A methionine on a helix of the target, a PTS EIIB type-4 domain-containing protein from Enterococcus, lay among the heavy-chain side chains of the antibody Fv described here. All structures and outcomes were computed predictions, and binding was never measured.

Target sequence: MSEVVIDPQEYYVWLACENGWNRAVGFKAKIAGIDCSVVMVPIDPIEIVFSDLNSGSRILSLPISILDMIMCDTKEKMLVLMKENAGLAAKKIEYSGIDLVREESRKAKGSFEKKSGPMPDFEKTSVC

Starting Fv: VH: QVQLQESGPGLVKPSETLSLTCTVSGFPSLIDLYHWVRQAPGKGLEWLGVINPTGKTVYNTPFTSRLTISVDTSKNQFSLKLSSVTAADTAVYYCARDYTGAFDHWGQGTLVTVSS VL: EIVLTQSPDFQSVTPKEKVTITCRASQSVYNFLHWYQQKPDQSPKLLIKHASTLVSGIPSRFSGSGSGTDFTLTINSLEAEDAATYYCQQDSYAQVTFGQGTKLEIK

Structure prediction before any mutation:
């Protein structure tokens, strides 16, 4: 059941943050039956962040080394790197249970939207 | 299934250029990195440098003036050239594949002796 | 430059005992720390990646722990074939470095 499919199209995706909806450039994916966003976040260390697409809630963040980022110099390489790391996100979703993840996501979205307004629409980036 | 094999002359004269080739079967994965690592007799592992499939390199700092790593993707090969060698460059030379940071496949190693 | 300092340099051990080897980094390498085993006249073999992930095919008696600057490789019940030199390695920054090695001998 370890499904990982990443749409190679880049999108502006929305993350649920303490200060409201935050727009990021990322990819859409289906991971263990859950629709996800996949975003590279420039924190120290750099992380790949997997979030539930429909709620913007974080599922898993994984660190990426500076060497890997330096050497990952094309979009195609970035997608392969993301797919490899998505296997860990798939394991976390499977451990929690898909139905629970979906229900928690629905509740989180409802609560967040009462606070911060509706999630904006997704849109393709000009890169691809 | 990735396999790596080093090839090249086992004897090099001082002041000349050491030249080795690593042949990779199962190449390429787009995020594979290929490293050269050496080990002097009885000593530890010493990292020399790394190359990606498009030819971008990072070298260990003390070797930057003498070391060239290159790739030929049409032959599934990457190469090491180390100029101006001395006896201190006598070592077993390994090539290795890095997939997300860990060197999960290594060649068998080739001994290069620098001697008159 | 990130220096990895292993301890001990050498250890003579009895089979079935628990063995620990440490690796200390001169600054944080997060979880980008890997462990290798090298037997005489052989290439290194990857045991543990990213501090604690056991590589497929490696016996479960091997484990790794730690993050940041302090890391440990543990062999919970030493086997005779575990006599080897062990290295830690980091790739957190642009320069890759190895520890100096820890040699384990039987008895």
């Amino acid at each position: 059941m370890s499904e990982v499919v990443i749409d190679p199209q880049e999108y502006y995706v929305w993350l649920a943050c303490e200060n409201g909806w935050n727009r990021a450039v990322g990819f859409k994916a289906k991971i263990a039956g859950i629709d996800c966003s996949v975003v590279m976040v420039p924190i120290d260390p750099i992380e790949i962040v997997f979030s539930d697409l429909n709620s913007g809630s974080r599922i898993l963040s994984l660190p990426i080394s500076i060497l890997d980022m330096i050497m990952c110099d094309t979009k195609e390489k970035m997608l392969v790197l993301m797919k490899e790391n998505a296997g860990l996100a798939a394991k976390k979703i499977e451990y929690s249970g898909i139905d629970l993840v979906r229900e928690e996501s629905r509740k989180a979205k409802g609560s967040f939207e009462k606070k911060s307004g509706p999630m904006p629409d997704f849109e393709k980036t000009s890169v691809c | 299934q990735v396999q790596l094999q080093e090839s090249g002359p086992g004897l090099v004269k001082p002041s000349e250029t050491l030249s080795l080739t690593c042949t990779v079967s199962g190449f390429p994965s787009l995020i594979d990195l290929y490293h050269w690592v050496r080990q002097a007799p009885g000593k530890g592992l010493e990292w020399l440098g790394v190359i990606n499939p498009t030819g971008k390199t990072v070298y260990n700092t003390p070797f930057t003036s003498r070391l060239t790593i290159s790739v030929d993707t049409s032959k599934n090969q990457f190469s090491l050239k180390l100029s101006s060698v001395t006896a201190a460059d006598t070592a077993v030379y390994y090539c290795a594949r890095d997939y997300t940071g860990a060197f999960d496949h290594w060649g068998q190693g080739t001994l290069v002796t620098v001697s008159s | 430059e990130i220096v990895l300092t292993q301890s001990p340099d050498f250890q003579s051990v009895t089979p079935k005992e628990k063995v620990t080897i440490t690796c200390r980094a001169s600054q944080s390498v997060y979880n980008f720390l890997h462990w290798y085993q090298q037997k005489p006249d052989q290439s290194p073999k990857l045991l543990i990646k990213h501090a604690s992930t056991l590589v497929s095919g490696i016996p479960s008696r091997f484990s790794g722990s730690g993050s940041g600057t302090d890391f440990t490789l543990t062999i919970n019940s030493l086997e005779a074939e575990d006599a080897a030199t062990y290295y830690c390695q980091q790739d957190s920054y642009a320069q890759v470095t190895f520890g100096q090695g820890t040699k384990l001998e039987i008895k």

The prefixes H: and L: mark the binder's heavy and light chains, and unprefixed residues belong to the target. Numbering is sequential along each chain.

At the start, that methionine, M71, touched H:L33, H:V50, H:N52 and H:K56. CDR-H1 also covered the helical surface at E76, K77, V80 and L81, and CDR-H3 reached E84. The light chain lay along P63 to I66 and the loop at D44 and P45. Each variant was built on and compared with the reference, the best design up to that point.

H:N52D with H:G101S was flagged for a large predicted loss of affinity. In CDR-H2, H:N52 had rested against M71 and hydrogen bonded to its backbone and to D73, while H:G101 in CDR-H3 had no consistent contact. The variant could not be placed reliably on the target. Aspartate lacks the amide donor and would bring negative charge next to D73, a plausible cause, although the serine may have contributed. The start remained the reference.

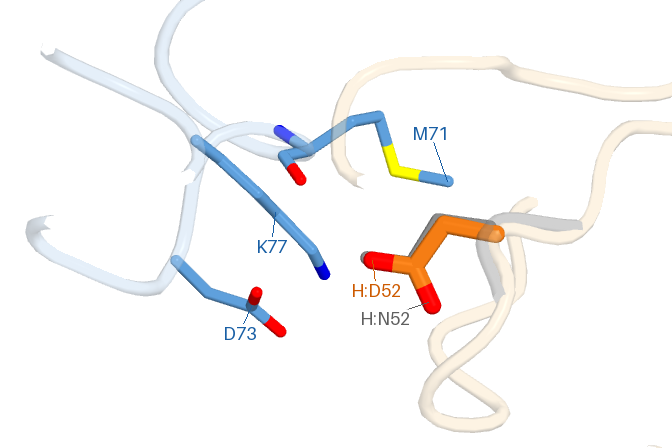
H:N52D overlaid on the earlier pose, with the old side chain gray, the new one orange and target residues M71, D73 and K77 blue. Each close-up shows one of several predicted models, with close polar atoms joined by dashes; the text follows the consensus of the predictions, so the two can differ.

In the modelling, H:Y99L appeared roughly neutral for binding. The CDR-H3 tyrosine had lain against E84 and hydrogen bonded to it, whereas leucine only grazed it. This suggested that the interaction added little, as often happens when water can satisfy the same polar groups. The mutation was not kept.

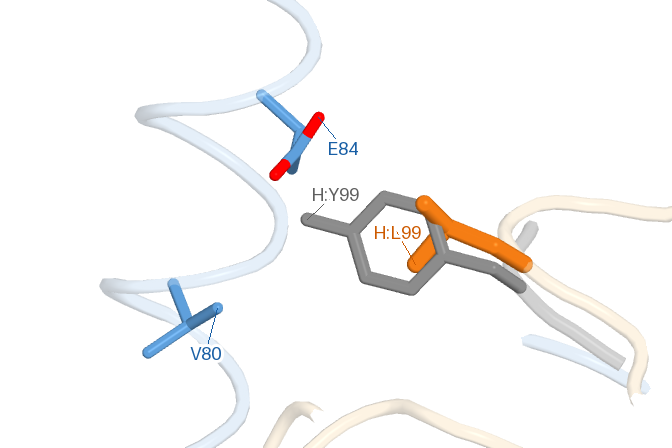
H:Y99L beside target residues V80 and E84.

Within the binder, H:N52P and H:T100A sharply decreased predicted affinity. H:T100 in CDR-H3 had only brushed D68 and E84, and the variant had no dependable pose. Proline cannot reproduce the asparagine's hydrogen bonds to M71 and D73 and also constrains the backbone, which made it the likelier cause. Both mutations were discarded.

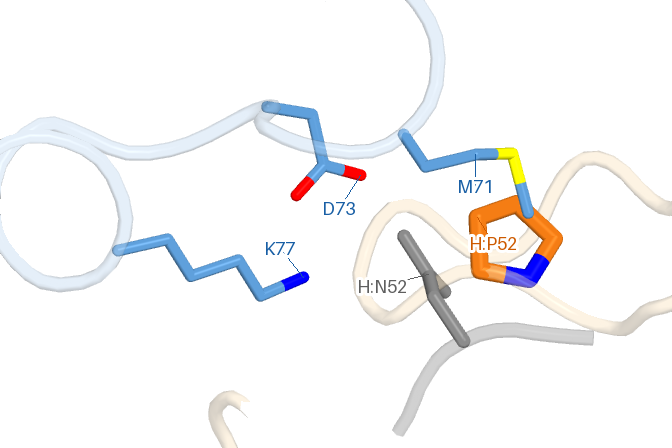
H:N52P overlaid on the earlier pose, near target residues M71, D73 and K77.

Relative to the reference, L:N31F made the modelled interaction stronger. The CDR-L1 asparagine had scarcely reached P63, on a target strand, but phenylalanine packed against it. Aromatic rings pair well with proline rings, and the added nonpolar contact probably explained the gain. This variant became the reference.

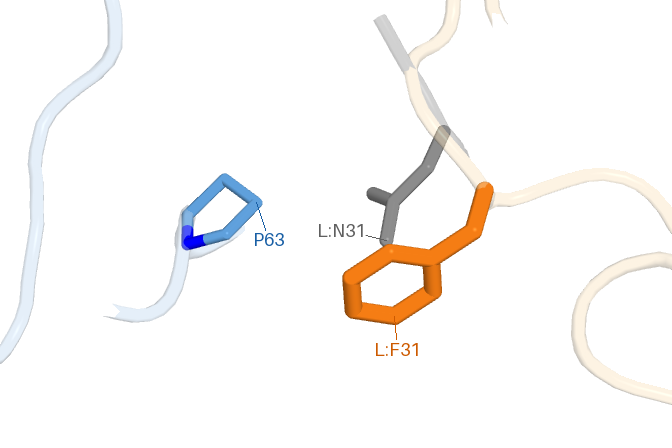
L:N31F beside target residue P63.

For the variant carrying H:N52V and H:T54Y, the computed verdict was strongly destabilizing for binding. Both original CDR-H2 residues had hydrogen bonded to D73, and no reliable pose emerged without them. Valine has no polar side-chain group, and tyrosine is much longer than threonine, so either could have upset the fit around M71 and D73. The reference was unchanged.

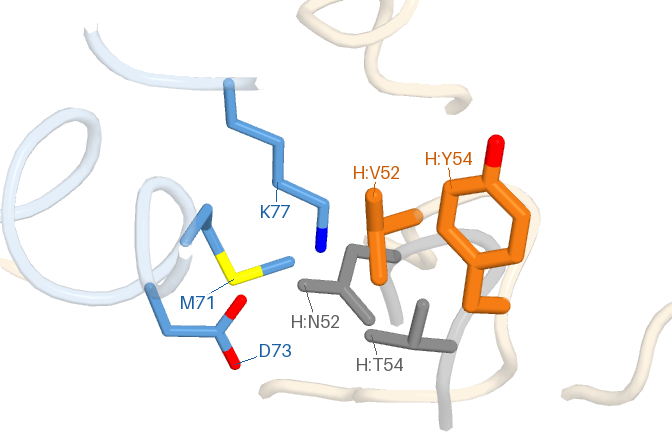
H:N52V and H:T54Y with target residues M71, D73 and K77.

With H:I51A and H:N52Y, there was reason to expect much weaker binding. H:I51 had made only glancing contact with M71, and the variant's placement was uncertain. A tyrosine may have been too bulky for the asparagine's place against M71, while alanine may have removed support from the loop. Neither was carried forward.

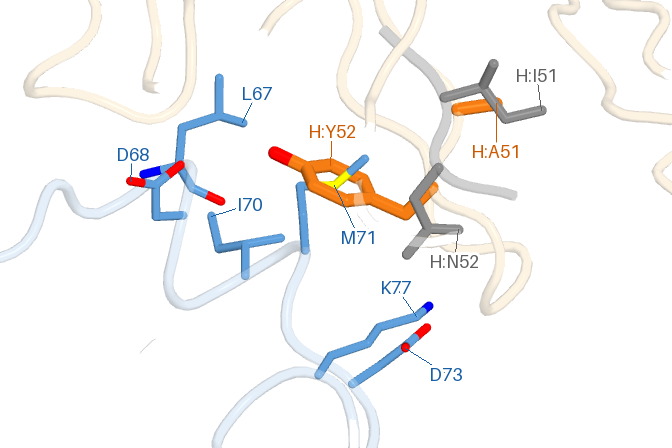
H:N52Y and H:I51A overlaid on the earlier pose, near target residues including I70, M71 and D73.

The pair H:T54Y and L:F32W drew a flag for a large drop in predicted affinity. H:Y54 leaned on K77 in place of the threonine's hydrogen bond to D73. In CDR-L1, L:W32 kept the phenylalanine's packing on I64 and S65, but met P63 through a hydrogen bond to its backbone instead. New contacts from H:L33 to L67 and L:F31 to L88 evidently did not compensate. Either larger side chain could have been responsible, and both were dropped.

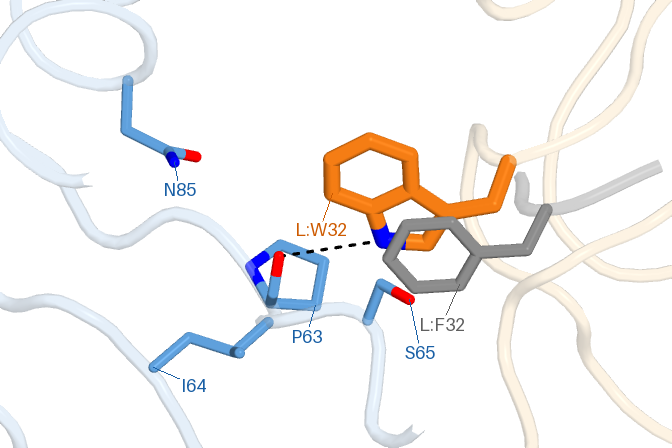
L:F32W with target residues P63, I64, S65 and N85.

As computed, H:V50M with L:A94Y appeared to compromise binding severely. H:V50 in CDR-H2 had sat against M71, and L:A94 in CDR-L3 had lightly touched I66, L67 and I70. Larger residues so close to the helix may have crowded it, but there was no trustworthy pose to confirm this. The reference stood.

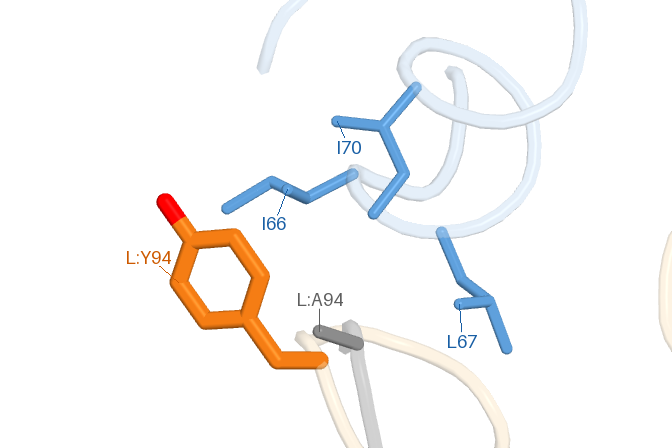
L:A94Y with target residues I66, L67 and I70.

Together, H:L30Y and L:Y30L greatly decreased the binder's expected affinity. The CDR-H1 leucine had packed against E76 and V80, and the CDR-L1 tyrosine against P45 and P63. The variant could not be positioned with confidence. The helix may have suited a compact aliphatic group and the prolines an aromatic ring, though these effects were not separated. Neither mutation was retained.

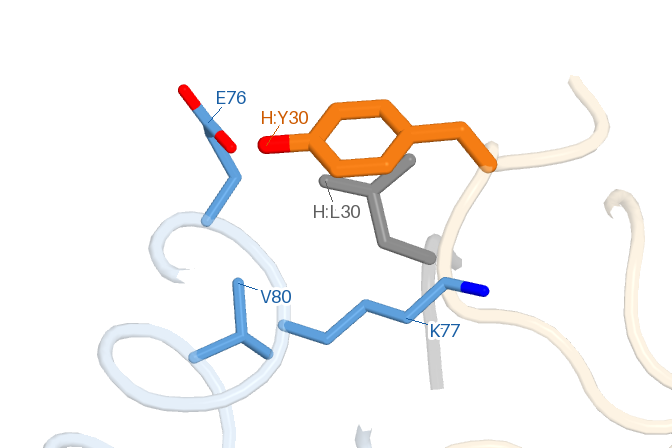
H:L30Y with target residues E76, K77 and V80.

Compared with the reference, L:D91L and L:Y93F made the predicted interaction weaker. In CDR-L3, L:D91 had hydrogen bonded through its backbone to S65 while sitting near the like charge of D68, and L:Y93 had contacted I66. The variant adopted a different pose, with L:L91 on I66 and I70, and L:F93 among M40, M69, C72, M78 and L81. Removing the charge and adding nonpolar contacts apparently did not make up for the original arrangement, and the pair was set aside.

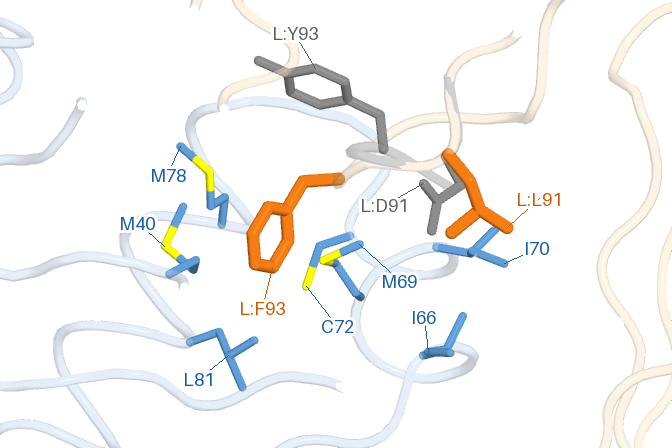
L:Y93F and L:D91L, with the old binder overlaid on the new pose, near target residues including M40, I66, I70 and M78.

The combination of L:Y30F and L:F32I was computed to be destabilizing for binding. Both CDR-L1 positions kept their partners, P45 and P63 for the first and P63 to S65 for the second, so those contacts did not explain the loss. Elsewhere, H:V50 reached L67, and H:D98 came close to D68, a possible source of repulsion. The reference stayed in place.

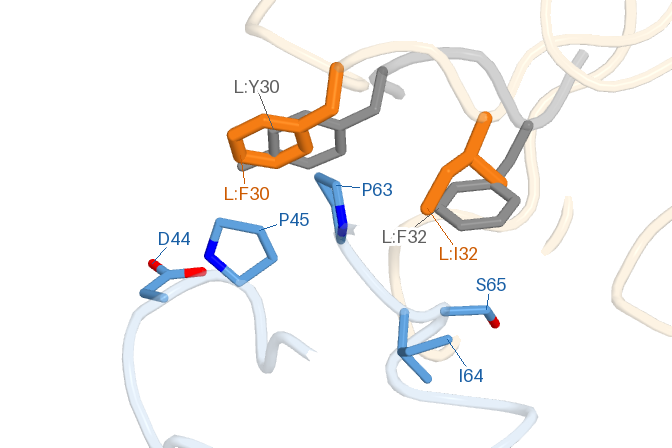
L:F32I and L:Y30F with target residues D44, P45 and P63 to S65.

H:A102G with L:S92Y gave reason to expect stronger binding. L:S92 in CDR-L3 had formed a backbone-to-backbone hydrogen bond with I66. Tyrosine extended that pairing to L67, packed against P45, S65 and I66, and hydrogen bonded to D44. H:L33 also gained contact with L67, although H:N52 and H:T54 lost their bonds to D73, and H:K56 its bond to the I70 backbone. The tyrosine's broader coverage was the likelier source of the gain, since neither H:A102 nor H:G102 touched the target consistently, but an indirect effect through CDR-H3 remained possible. Both mutations entered the reference.

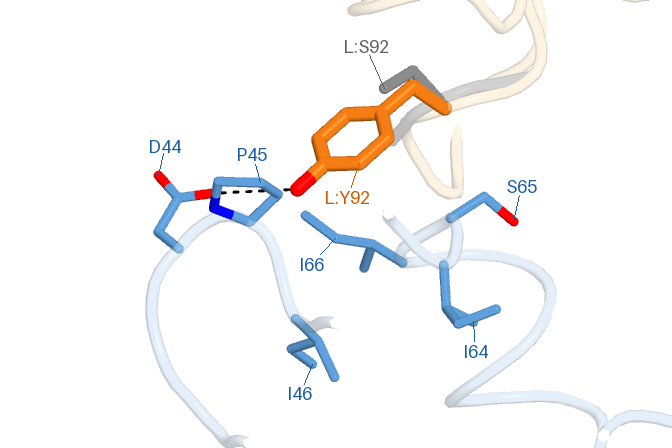
L:S92Y with target residues D44 to I46 and I64 to I66.

L:F32D with L:Y92V was flagged for a steep fall in modelled affinity. The pair removed the rings that had covered P63 to I66 and P45, and no convincing pose remained. Burying an aspartate there would probably have been costly, and valine lacked the reach and hydroxyl of tyrosine. Both aromatic residues stayed in the reference.

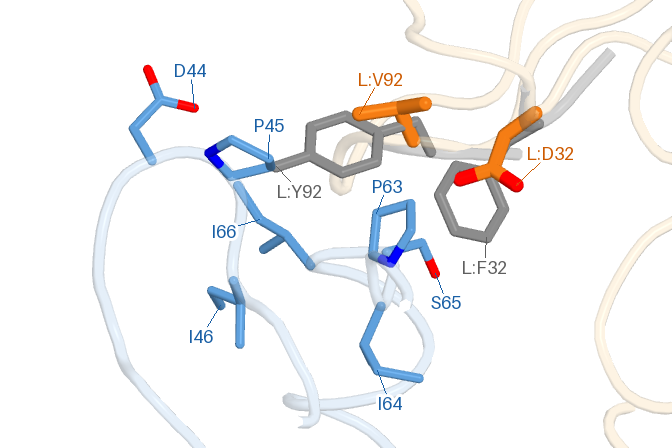
L:Y92V and L:F32D with target residues D44 to I46 and P63 to I66.

According to the prediction, H:Y99F with L:V96L appeared about neutral. Phenylalanine still lay against E84 but lost the tyrosine's hydrogen bond, again suggesting that the bond was dispensable. In CDR-L3, leucine turned the valine's marginal contact with L67 into packing, and L:A94 also settled against L67. The added contact brought no clear net benefit, and the variant was not adopted.

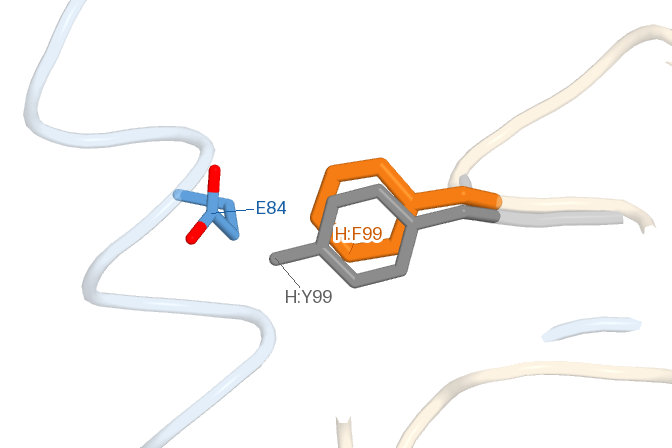
H:Y99F beside target residue E84.

Within the heavy chain, H:V58I and H:Y99L left predicted affinity essentially unaltered. In CDR-H2, the larger isoleucine packed against I70 and M71, which valine had only skimmed, and H:K56 regained its bond to the I70 backbone. Leucine again gave up the tyrosine's hydrogen bond and most of its contact with E84. As H:Y99L alone had been neutral earlier, H:V58I probably mattered little too. The reference was retained.

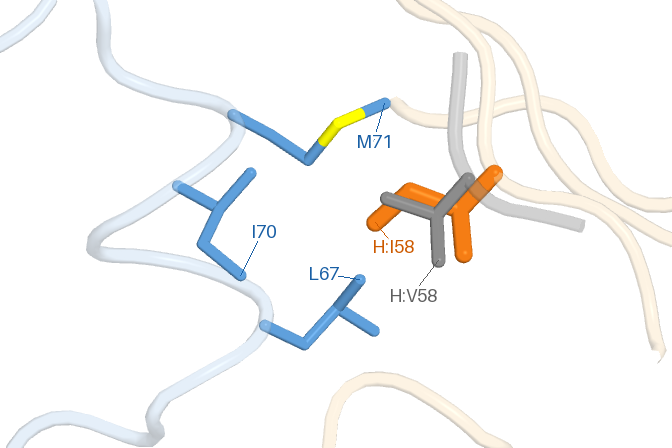
H:V58I with target residues L67, I70 and M71.

Relative to the reference, H:I51Y and H:D98S made the computed interaction stronger. Their own contacts did not show why: the CDR-H2 tyrosine grazed M71 as isoleucine had, and neither H:D98 nor H:S98 in CDR-H3 held a steady contact. However, H:N52 and H:T54 recovered their hydrogen bonds to D73, and H:K56 its bond to the I70 backbone. The tyrosine may have repositioned CDR-H2, or the serine may have eased repulsion from the acidic target surface. Both were carried forward.

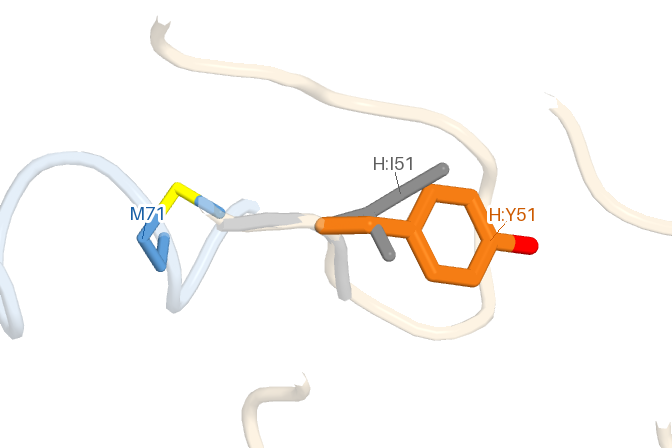
H:I51Y beside target residue M71.

For H:I31Y with L:Y92A, weaker binding was expected. In CDR-H1, isoleucine had covered K77, V80 and L81, while tyrosine traded L81 for E76. L:A92 kept the backbone bond with I66 but lost the one with L67, along with the packing on S65 and I66. H:L30 also left V80 and H:L33 left L67, while H:V58 gained contact with L67, H:Y99 with V80 and L:Y30 with P63. Poorer packing at either mutated site could have caused the decline, and neither mutation was kept.

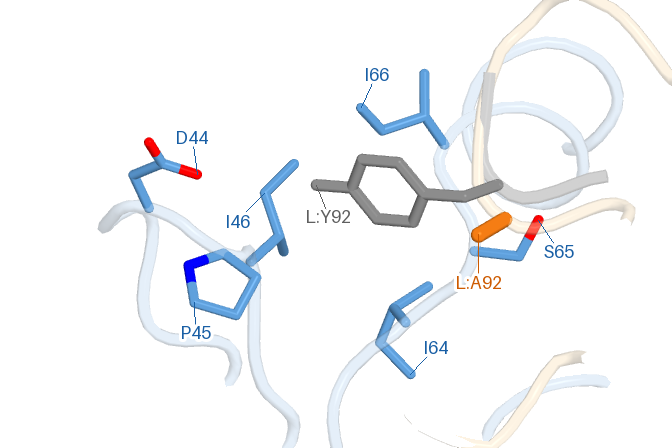
L:Y92A with target residues D44 to I46 and I64 to I66.

The best design overall carried H:I51Y, H:D98S, H:A102G, L:N31F and L:S92Y. It was predicted to bind far better than the start, and its interface was modelled with confidence.

Final Fv: VH: QVQLQESGPGLVKPSETLSLTCTVSGFPSLIDLYHWVRQAPGKGLEWLGVYNPTGKTVYNTPFTSRLTISVDTSKNQFSLKLSSVTAADTAVYYCARSYTGGFDHWGQGTLVTVSS VL: EIVLTQSPDFQSVTPKEKVTITCRASQSVYFFLHWYQQKPDQSPKLLIKHASTLVSGIPSRFSGSGSGTDFTLTINSLEAEDAATYYCQQDYYAQVTFGQGTKLEIK

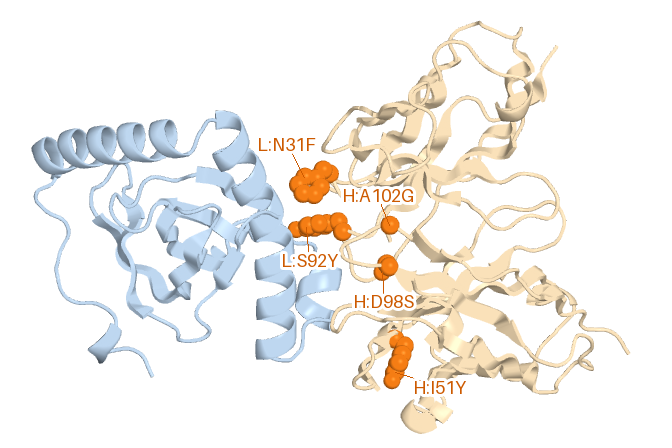
The final complex, with the target pale blue, the binder pale orange and side chains that differ from the start as orange spheres.

Around M71, the predictions favored compact nonpolar residues at H:L33 and H:V50, beside short hydrogen-bonding side chains at H:N52 and H:T54 that between them met the M71 backbone, D73 and K77. H:K56 reached the I70 backbone, and the aliphatic H:L30 and H:I31 covered the helix around V80. On the light chain they favored aromatic rings: L:Y30 at D44 and P45, L:F31 on P63, L:F32 along P63 to S65, and L:Y92 and L:Y93 on I66, with the L:Y92 backbone paired to I66 and L67. Of the retained mutations, only L:N31F was tested alone. The hydrogen bond to E84 and extra packing at H:V58 or L:V96 seemed to matter little.

The predictions disfavored every variant that replaced H:N52, H:T54 or L:F32, or shortened L:Y92, although each came with a second mutation. More tentatively, they argued against much bulkier residues at H:V50 and L:A94, and against acidic side chains near D68 and D73.